User: The target is a putative tail assembly protein from Maritimibacter: MHWSERWLGKPYAVLGRGPDAFDCLGLFMAVQNAEFGLSLDYGLVPLGPAEEDARARHIGAWRKVGVARQGDAVLIRHGRGWHVGVALDNSRMLHCTEPASVIEPYRSPKWGKRLEGVYTYVH

The starting design is a 69-residue minibinder: MTREELRRLGRSIRRYAERVLEARERGEPVDFDRALLRMQFSAFAEAVPDDEEGRRDAEELRRLLRRLA

Backbone model:
């Protein structure tokens, strides 16, 4: 079974950080941590100095690439803000938006005009 | 979300934004980090109460994020 299957159908919720409901950033972080071994925490709780330093090590680590690999970040303009998904390949992403998480194309007419870029995490 | 939890979220966003500004000043590529911060701020602004303290807190963070633009 592909790792993405267990993340499908998760309801969208403002500030949703799981395990039952997510916003787009919440799902992005949860997938990266559970499936790709990262330790992302973009502002969920205050942390001690060592944990804040570890969080800061992610700054500058996402680098723009032309062709997405599995696990890369897909960044999309959405209204006045931003939307993020996790690439399955150079064509499809897993992401959470209303009403629930889904896998869908990001280079299609629905999303492609708003695609800002794809980013790979450099360890 | 309690008021205390919202204050914790706001402080976390602020500290992270300050580190991103520092990294940009050092020449690091922070384009993705700016988008992440904006997503966090949008969620914060949606959750904060519509009162004087909440509007002030949201405005302070908005000003900080504007420096990253």
């Amino acid at each position: 079974m592909h790792w993405s299957e267990r993340w499908l159908g998760k309801p969208y919720a403002v500030l949703g950080r799981g395990p039952d409901a997510f916003d787009c950033l919440g799902l992005f972080m949860a997938v990266q941590n559970a499936e790709f071994g990262l330790s992302l925490d973009y502002g969920l709780v205050p942390l001690g100095p060592a944990e804040e330093d570890a969080r800061a090590r992610h700054i500058g680590a996402w680098r723009k690439v032309g062709v997405a690999r599995q696990g890369d970040a897909v960044l999309i303009r959405h209204g006045r803000g931003w939307h993020v998904g996790v690439a399955l390949d150079n064509s499809r992403m897993l992401h959470c938006t209303e009403p629930a998480s889904v896998i869908e194309p990001y280079r299609s007419p629905k999303w492609g005009k708003r695609l800002e870029g794809v980013y790979t995490y450099v360890h | 979300m309690t008021r205390e939890e919202l204050r914790r979220l706001g402080r976390s966003i602020r500290r992270y934004a300050e580190r991103v500004l520092e990294a940009r000043e050092r020449g690091e590529p922070v384009d993705f980090d700016r988008a992440l911060l904006r997503m966090q701020f949008s969620a914060f602004a949606e959750a904060v109460p519509d009162d004087e303290e909440g509007r002030r807190d949201a405005e302070e963070l908005r000003r900080l994020l504007r420096r990253l633009a």

Where do they meet?

Advisor: Binder helix 1 runs along target Tyr42, Pro46 and the stretch from Glu52 to Ile59. Helix 2 covers a hydrophobic patch including target Leu25, Phe28, Trp82 and Val84. All structures are computed, as is each verdict of stronger, weaker or unchanged binding; nothing is measured.

User: What do the binder swaps p.Arg11Gln, p.Arg15Lys and p.Phe44Leu do?

Advisor: Only Arg15 has a steady partner, forming a salt bridge with target Glu52. The modelled interface holds level, so the start remains the incumbent, the design to beat. Lys15 only grazes Glu52, suggesting that bridge is dispensable.

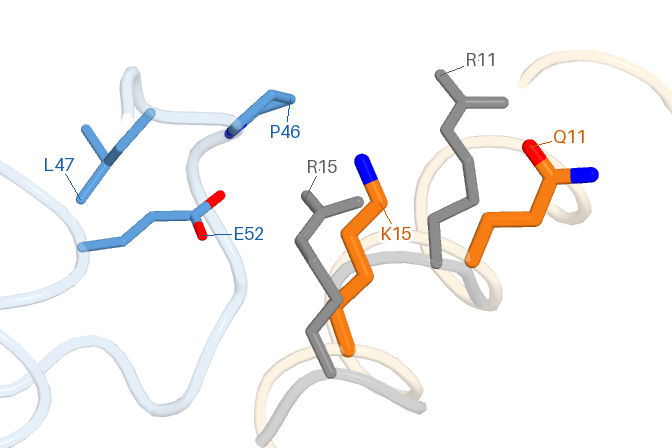
Swaps p.Arg15Lys and p.Arg11Gln, old side chains gray and new orange, with target Pro46, Leu47 and Glu52 in blue. These views use one predicted model apiece and draw its polar contacts as dashes; the description keeps to bonds found in a majority of the models.

User: And p.Arg8Leu with p.Ser12Asn?

Advisor: In helix 1, Arg8 rests on target Pro46 and Ser12 hydrogen-bonds to target Arg55. The modelled interface improves, making this candidate the incumbent. Leu8 keeps its partner, while Asn12 meets target Leu47 and bonds to the backbone of Gly43 and Val45. Its longer amide may anchor that loop, though neither swap is tested alone.

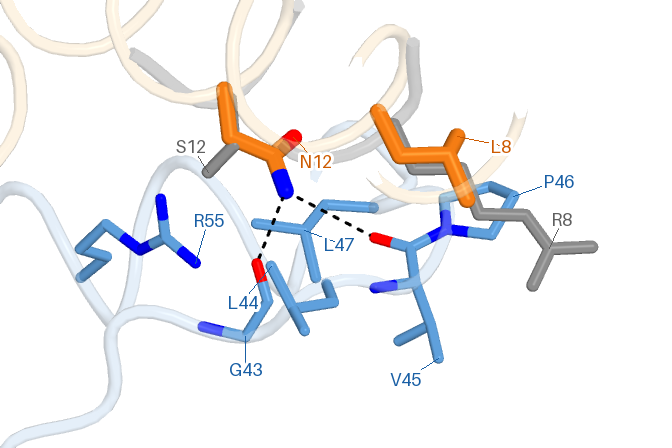
Swaps p.Ser12Asn and p.Arg8Leu with target Gly43, Val45 and Pro46.

User: What about p.Met1Lys, p.Glu5Arg and p.Val30Phe?

Advisor: Met1 lies against target Leu15 and Leu44, Glu5 is free, and Val30 brushes target Ile59. Little changes, and the incumbent stays. Arg5 bonds to target Leu15's backbone, perhaps offsetting the contacts lost at the other two positions.

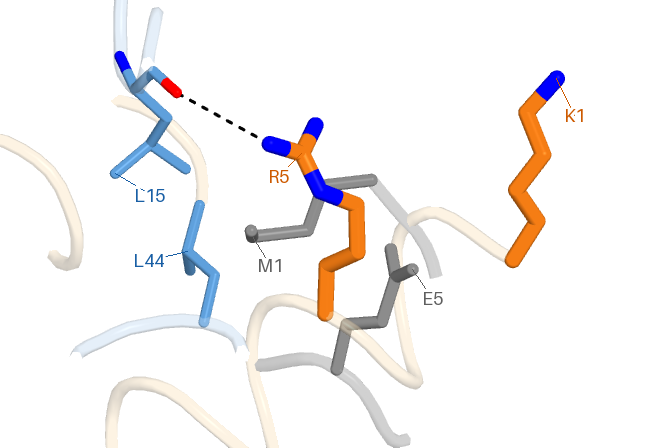
Swaps p.Glu5Arg and p.Met1Lys with target Leu15 and Leu44.

User: How do p.Arg19Leu and p.Asp33Ile fare?

Advisor: Arg19 pairs with target Asp53 and touches Ala56; Asp33 meets target Ile59 and bonds to Gly60's backbone. The candidate ties and is set aside. Ile33 contacts target Ile59 and Trp62, so hydrophobic packing may replace the lost polar links.

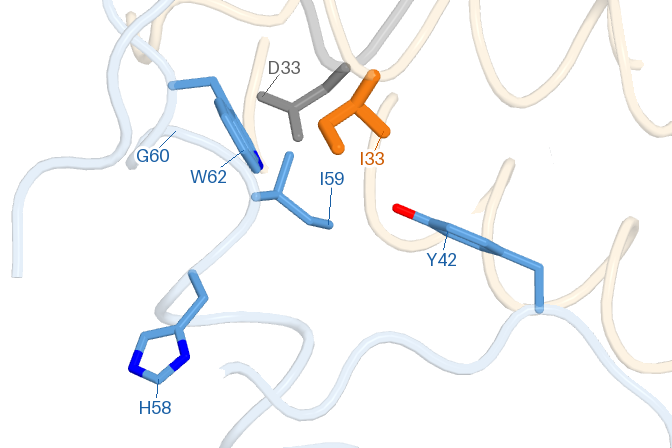
Swap p.Asp33Ile with target Ile59, Gly60 and Trp62.

User: And p.Ala43Gly, p.Phe44Tyr and p.Glu46Arg?

Advisor: In helix 2, Ala43 touches target Leu15, Glu46 touches target Val14, and Phe44 lacks a steady partner. The modelled interface improves, and all three carry forward. Gly43 and Tyr44 only skim the target, while Arg46 adds a hydrogen bond to target Tyr12, a plausible benefit of its reach.

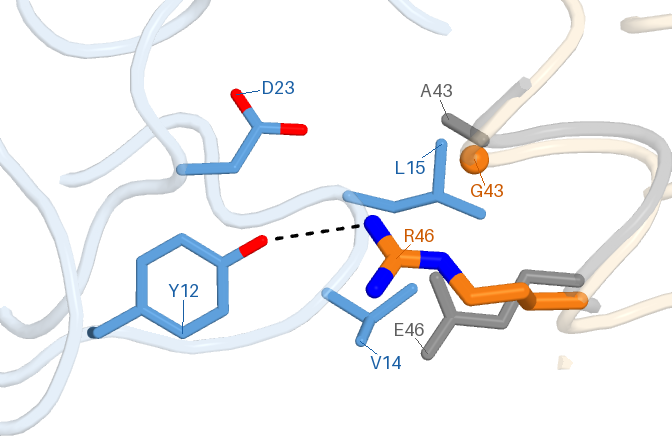
Swaps p.Glu46Arg and p.Ala43Gly with target Tyr12, Val14 and Leu15.

User: What of p.Leu9Lys, p.Arg11Val and p.Arg19Asn?

Advisor: Leu9 sits on target Leu15 and Leu44, Arg11 grazes target Pro46, and Arg19 bridges to target Asp53. Here the modelled interface deteriorates. The bridge disappears and Lys9 brings positive charge near target Arg17; either could hurt.

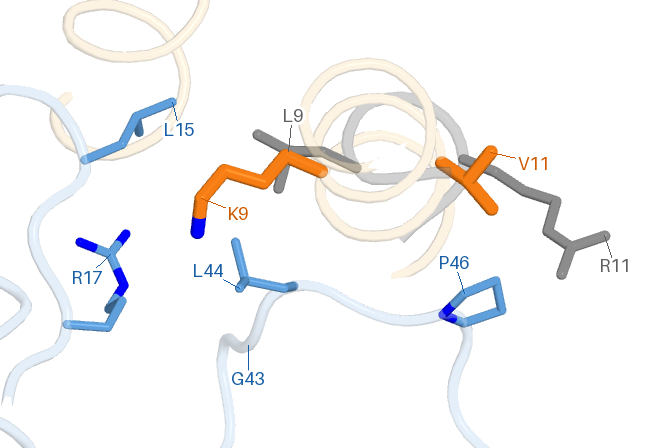
Swaps p.Leu9Lys and p.Arg11Val with target Leu15, Arg17 and Pro46.

User: And p.Val20Thr, p.Asp31Ser and p.Gly43Phe?

Advisor: Val20 contacts target Ile59, Asp31 brushes target Tyr119, and Gly43 skims target Val14 and Leu15. The modelled interface deteriorates, although Ser31 gains a hydrogen bond and Phe43 gains packing. Polar Thr20 loosens its contact, and the new ring may crowd the target loop.

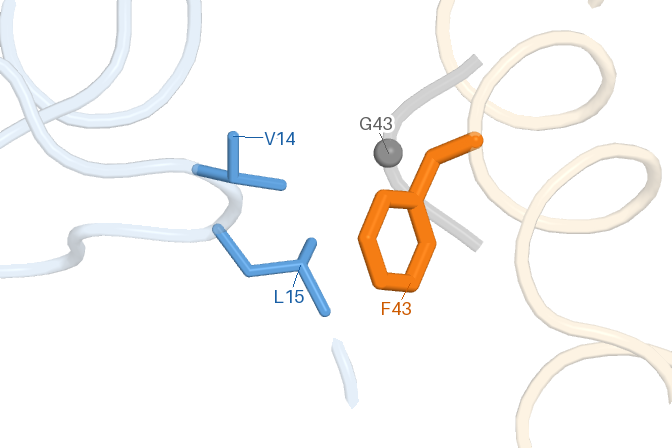
Swap p.Gly43Phe with target Val14 and Leu15.

User: How about p.Asp33Ala with p.Tyr44His?

Advisor: Asp33 bonds to target Gly60, and Tyr44 grazes target Leu15. With this pair, the modelled interface deteriorates. Ala33 loses the bond without isoleucine's bulk to compensate, a possible cause, though His44, still grazing, may contribute.

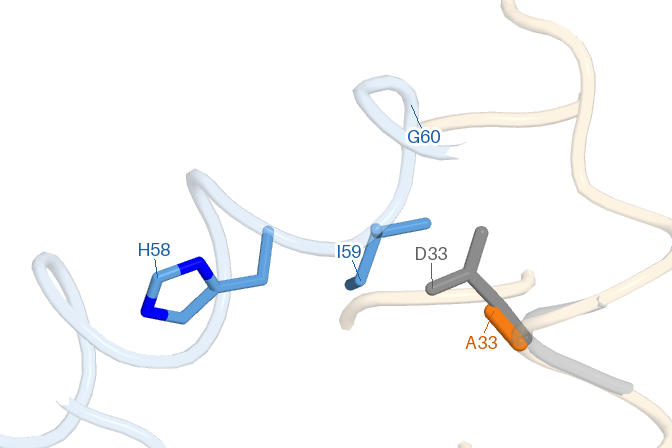
Swap p.Asp33Ala with target His58, Ile59 and Gly60.

User: And p.Val30Tyr with p.Phe32Asp?

Advisor: Val30 brushes target Ile59, while Phe32 nestles among target Phe28, Trp62, Ala73, Leu75, Val84 and Tyr119. The modelled interface deteriorates sharply, and the binder cannot be placed reliably. Putting a charge in that hydrophobic pocket is the likeliest cause, though Tyr30 is not cleared.

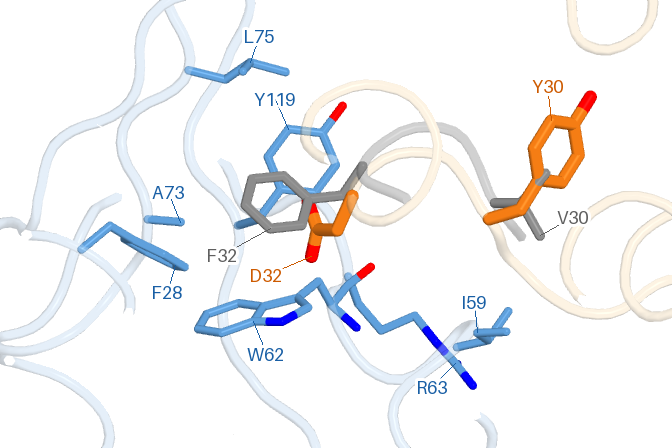
Swaps p.Phe32Asp and p.Val30Tyr, laid onto the earlier pose, with target Phe28, Ile59 and Trp62.

User: What do p.Leu9His, p.Arg19Gly and p.Asp33Asn do?

Advisor: The old residues engage target Leu15 and Leu44, Asp53, and Gly60, respectively. The modelled interface deteriorates. His9 keeps its partners and Asn33 bonds to target Tyr42 and Ile59 instead, but Gly19 loses the salt bridge and may destabilize helix 1.

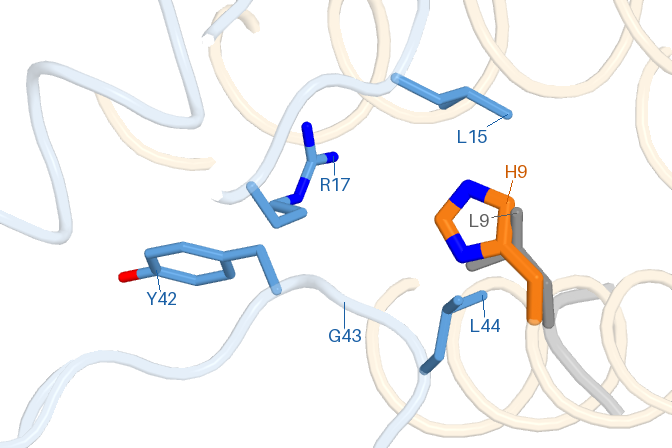
Swap p.Leu9His with target Leu15, Gly43 and Leu44.

User: And p.Arg19Tyr, p.Met39Leu and p.Gln40Trp?

Advisor: Arg19 pairs with target Asp53, Met39 lies among target Leu25, Trp82, His83 and Val84, and Gln40 meets target Leu25 and Tyr42. The result is a draw, leaving the incumbent. Tyr19 bonds to target Glu52, Leu39 trades target His83 for Cys24, and Trp40 bonds to target Tyr42's backbone. Gains and losses seem to cancel.

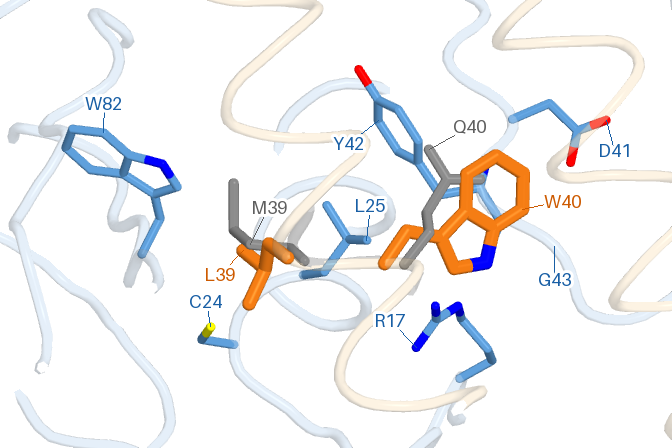
Swaps p.Met39Leu and p.Gln40Trp with target Cys24, Leu25 and Tyr42.

User: What about p.Met1Leu with p.Asn12Glu?

Advisor: Met1 touches target Leu44, and Asn12 bonds to target Val45. The modelled interface deteriorates. Leu1 adds target Leu15. Glu12 bridges to target Arg55 but approaches Glu52, so repulsion and the lost Val45 bond may outweigh the gains.

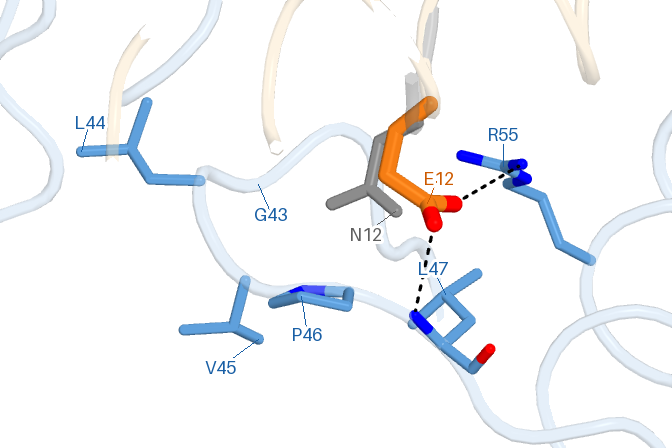
Swap p.Asn12Glu with target Val45, Leu47 and Arg55.

User: And p.Arg15Val, p.Gln40Lys and p.Gly43Glu?

Advisor: Arg15 pairs with target Glu52, Gln40 meets target Leu25 and Tyr42, and Gly43 skims target Val14 and Leu15. The modelled interface deteriorates severely. Lys40 gains backbone bonds, but Val15 loses the bridge and binder Arg46 releases target Tyr12. Glu43 sits near target Asp23, which probably repels it.

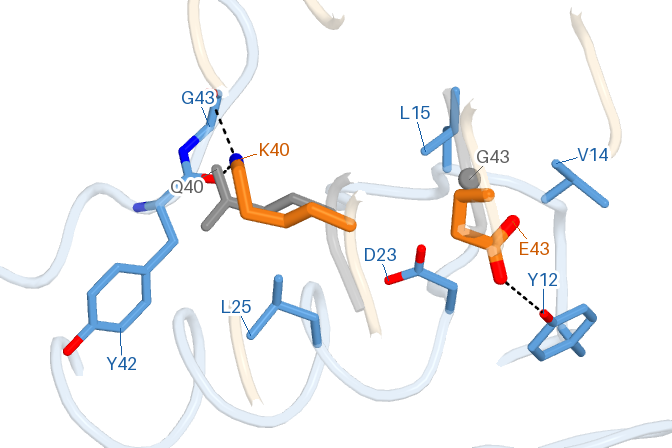
Swaps p.Gln40Lys and p.Gly43Glu with target Leu15, Asp23 and Tyr42.

User: How do p.Arg19Glu, p.Pro29Ala and p.Val30Ile fare?

Advisor: Arg19 bridges to target Asp53; in the binder loop, Pro29 rests on target Arg63 and Val30 brushes target Ile59. This candidate's modelled interface deteriorates. Glu19 pairs with target Arg55, apparently too little to repay Ala29's lost packing and binder Asn12's lost backbone bond.

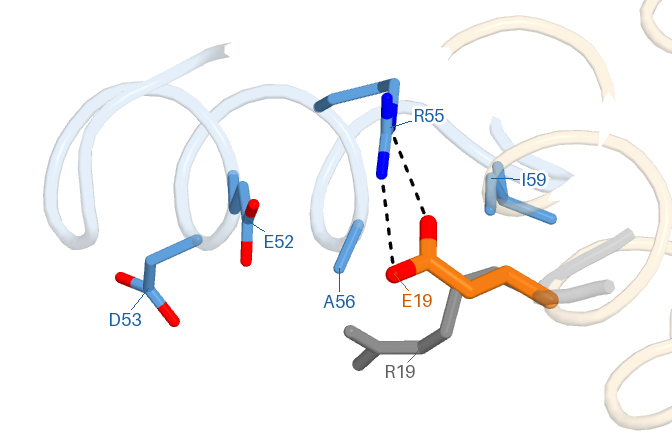
Swap p.Arg19Glu with target Glu52, Asp53 and Arg55.

User: And p.Pro29Ile, p.Ala35Tyr and p.Gly43Ile?

Advisor: Pro29 touches target Arg63, Ala35 meets target Leu75 and Trp82, and Gly43 grazes target Leu15. The modelled interface deteriorates. Tyr35 reaches target Glu116 and Ile43 presses on target Leu15, but Ile29 makes only faint contact and binder Arg46 loses its hydrogen bond. The added bulk may displace helix 2.

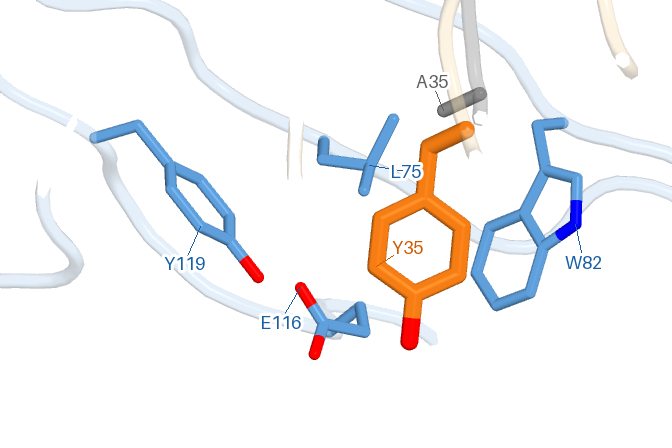
Swap p.Ala35Tyr with target Leu75, Trp82 and Glu116.

User: What of p.Met1Leu, p.Tyr16Trp and p.Arg19Met?

Advisor: Met1 touches target Leu44, Tyr16 lies among target Tyr42, Arg55 and Ile59, and Arg19 pairs with target Asp53. The modelled interface deteriorates. Leu1 and Met19 add packing, but the bridge goes and Trp16 loses target Ile59, perhaps fitting poorly.

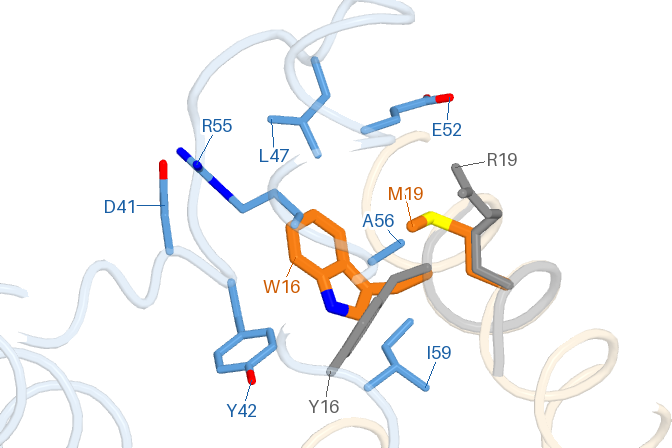
Swaps p.Arg19Met and p.Tyr16Trp with target Tyr42, Arg55 and Ile59.

User: And p.Tyr16Phe, p.Leu36Ile and p.Met39Ile?

Advisor: Tyr16 and Leu36 both touch target Tyr42, while Met39 occupies the patch around target Trp82. The modelled interface improves, giving a new incumbent. Phe16 keeps tyrosine's partners, Ile36 adds target Leu25, and Ile39 adds target Cys24. Isoleucine's branched shape may suit this hydrophobic surface, but no swap earns sole credit.

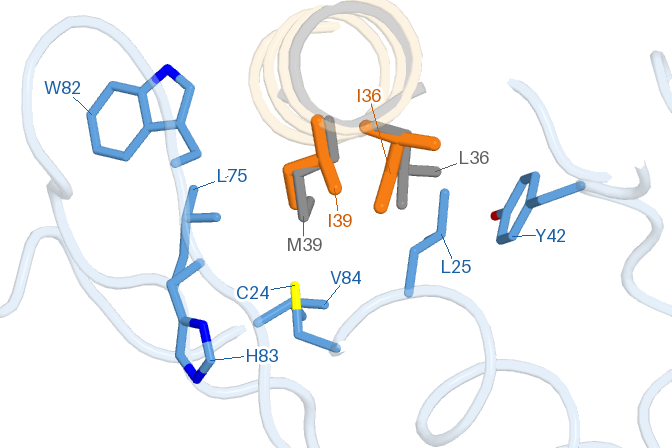
Swaps p.Met39Ile and p.Leu36Ile with target Cys24, Leu25 and Trp82.

User: How about p.Phe16Trp with p.Tyr44His?

Advisor: Phe16 contacts target Tyr42, Arg55 and Ile59; Tyr44 brushes target Leu15. The modelled interface deteriorates, even though Trp16 adds target Ala56. The contacts do not explain this, but both new residues also appear in earlier losing candidates.

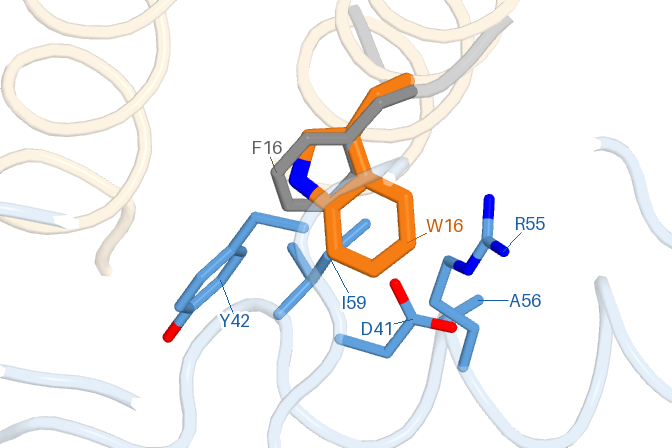
Swap p.Phe16Trp with target Tyr42, Ala56 and Ile59.

User: And p.Leu8Arg, p.Arg38Tyr and p.Gln40Phe?

Advisor: The old residues touch target Pro46, Trp82 and Leu25, respectively. The modelled interface deteriorates. Those contacts persist and Phe40 adds target Tyr42 and Gly43, leaving the cause unclear.

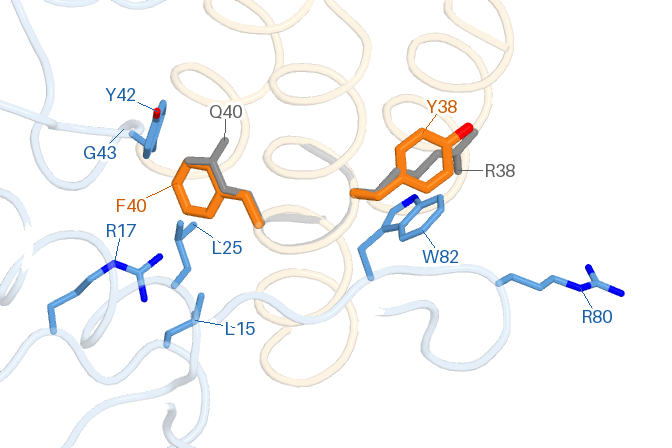
Swaps p.Gln40Phe and p.Arg38Tyr with target Leu25, Tyr42 and Trp82.

User: Which design is best overall?

Advisor: The incumbent carries p.Arg8Leu, p.Ser12Asn, p.Tyr16Phe, p.Leu36Ile, p.Met39Ile, p.Ala43Gly, p.Phe44Tyr and p.Glu46Arg. Its interface is confidently modelled and greatly improved over the start: MTREELRLLGRNIRRFAERVLEARERGEPVDFDRAILRIQFSGYARAVPDDEEGRRDAEELRRLLRRLA

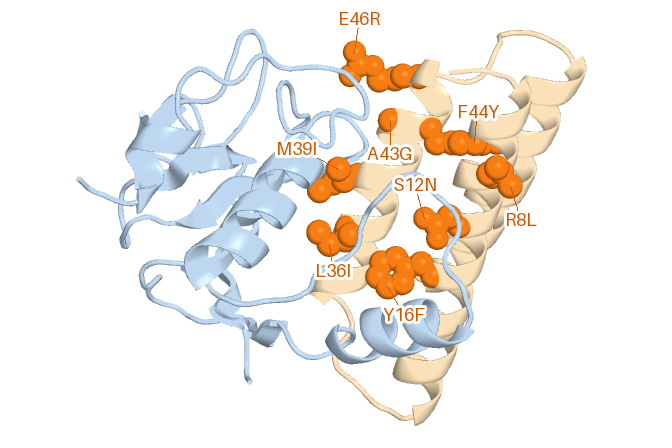
The final complex, target pale blue and binder pale orange, with changed side chains as orange spheres.

User: What does this target want from a binder?

Advisor: The predictions favor a hydrophobic center: binder Phe32 in the pocket by target Phe28 and Trp62, Ile36 and Ile39 over target Leu25, and Phe16 against target Tyr42 and Ile59. Around it they favor binder Leu8 and Leu9 on the target's loops, Asn12 and Asp33 bonding to target backbone, and Arg46 reaching target Tyr12. Binder Arg19 suits target Asp53, though candidates with leucine or tyrosine there hold level.

Since swaps come in groups, the warnings are inferences. On the binder, the predictions disfavor charge at 32, lysine at 9, glutamate at 12, tryptophan at 16, histidine at 44, and bulky or acidic side chains at 43.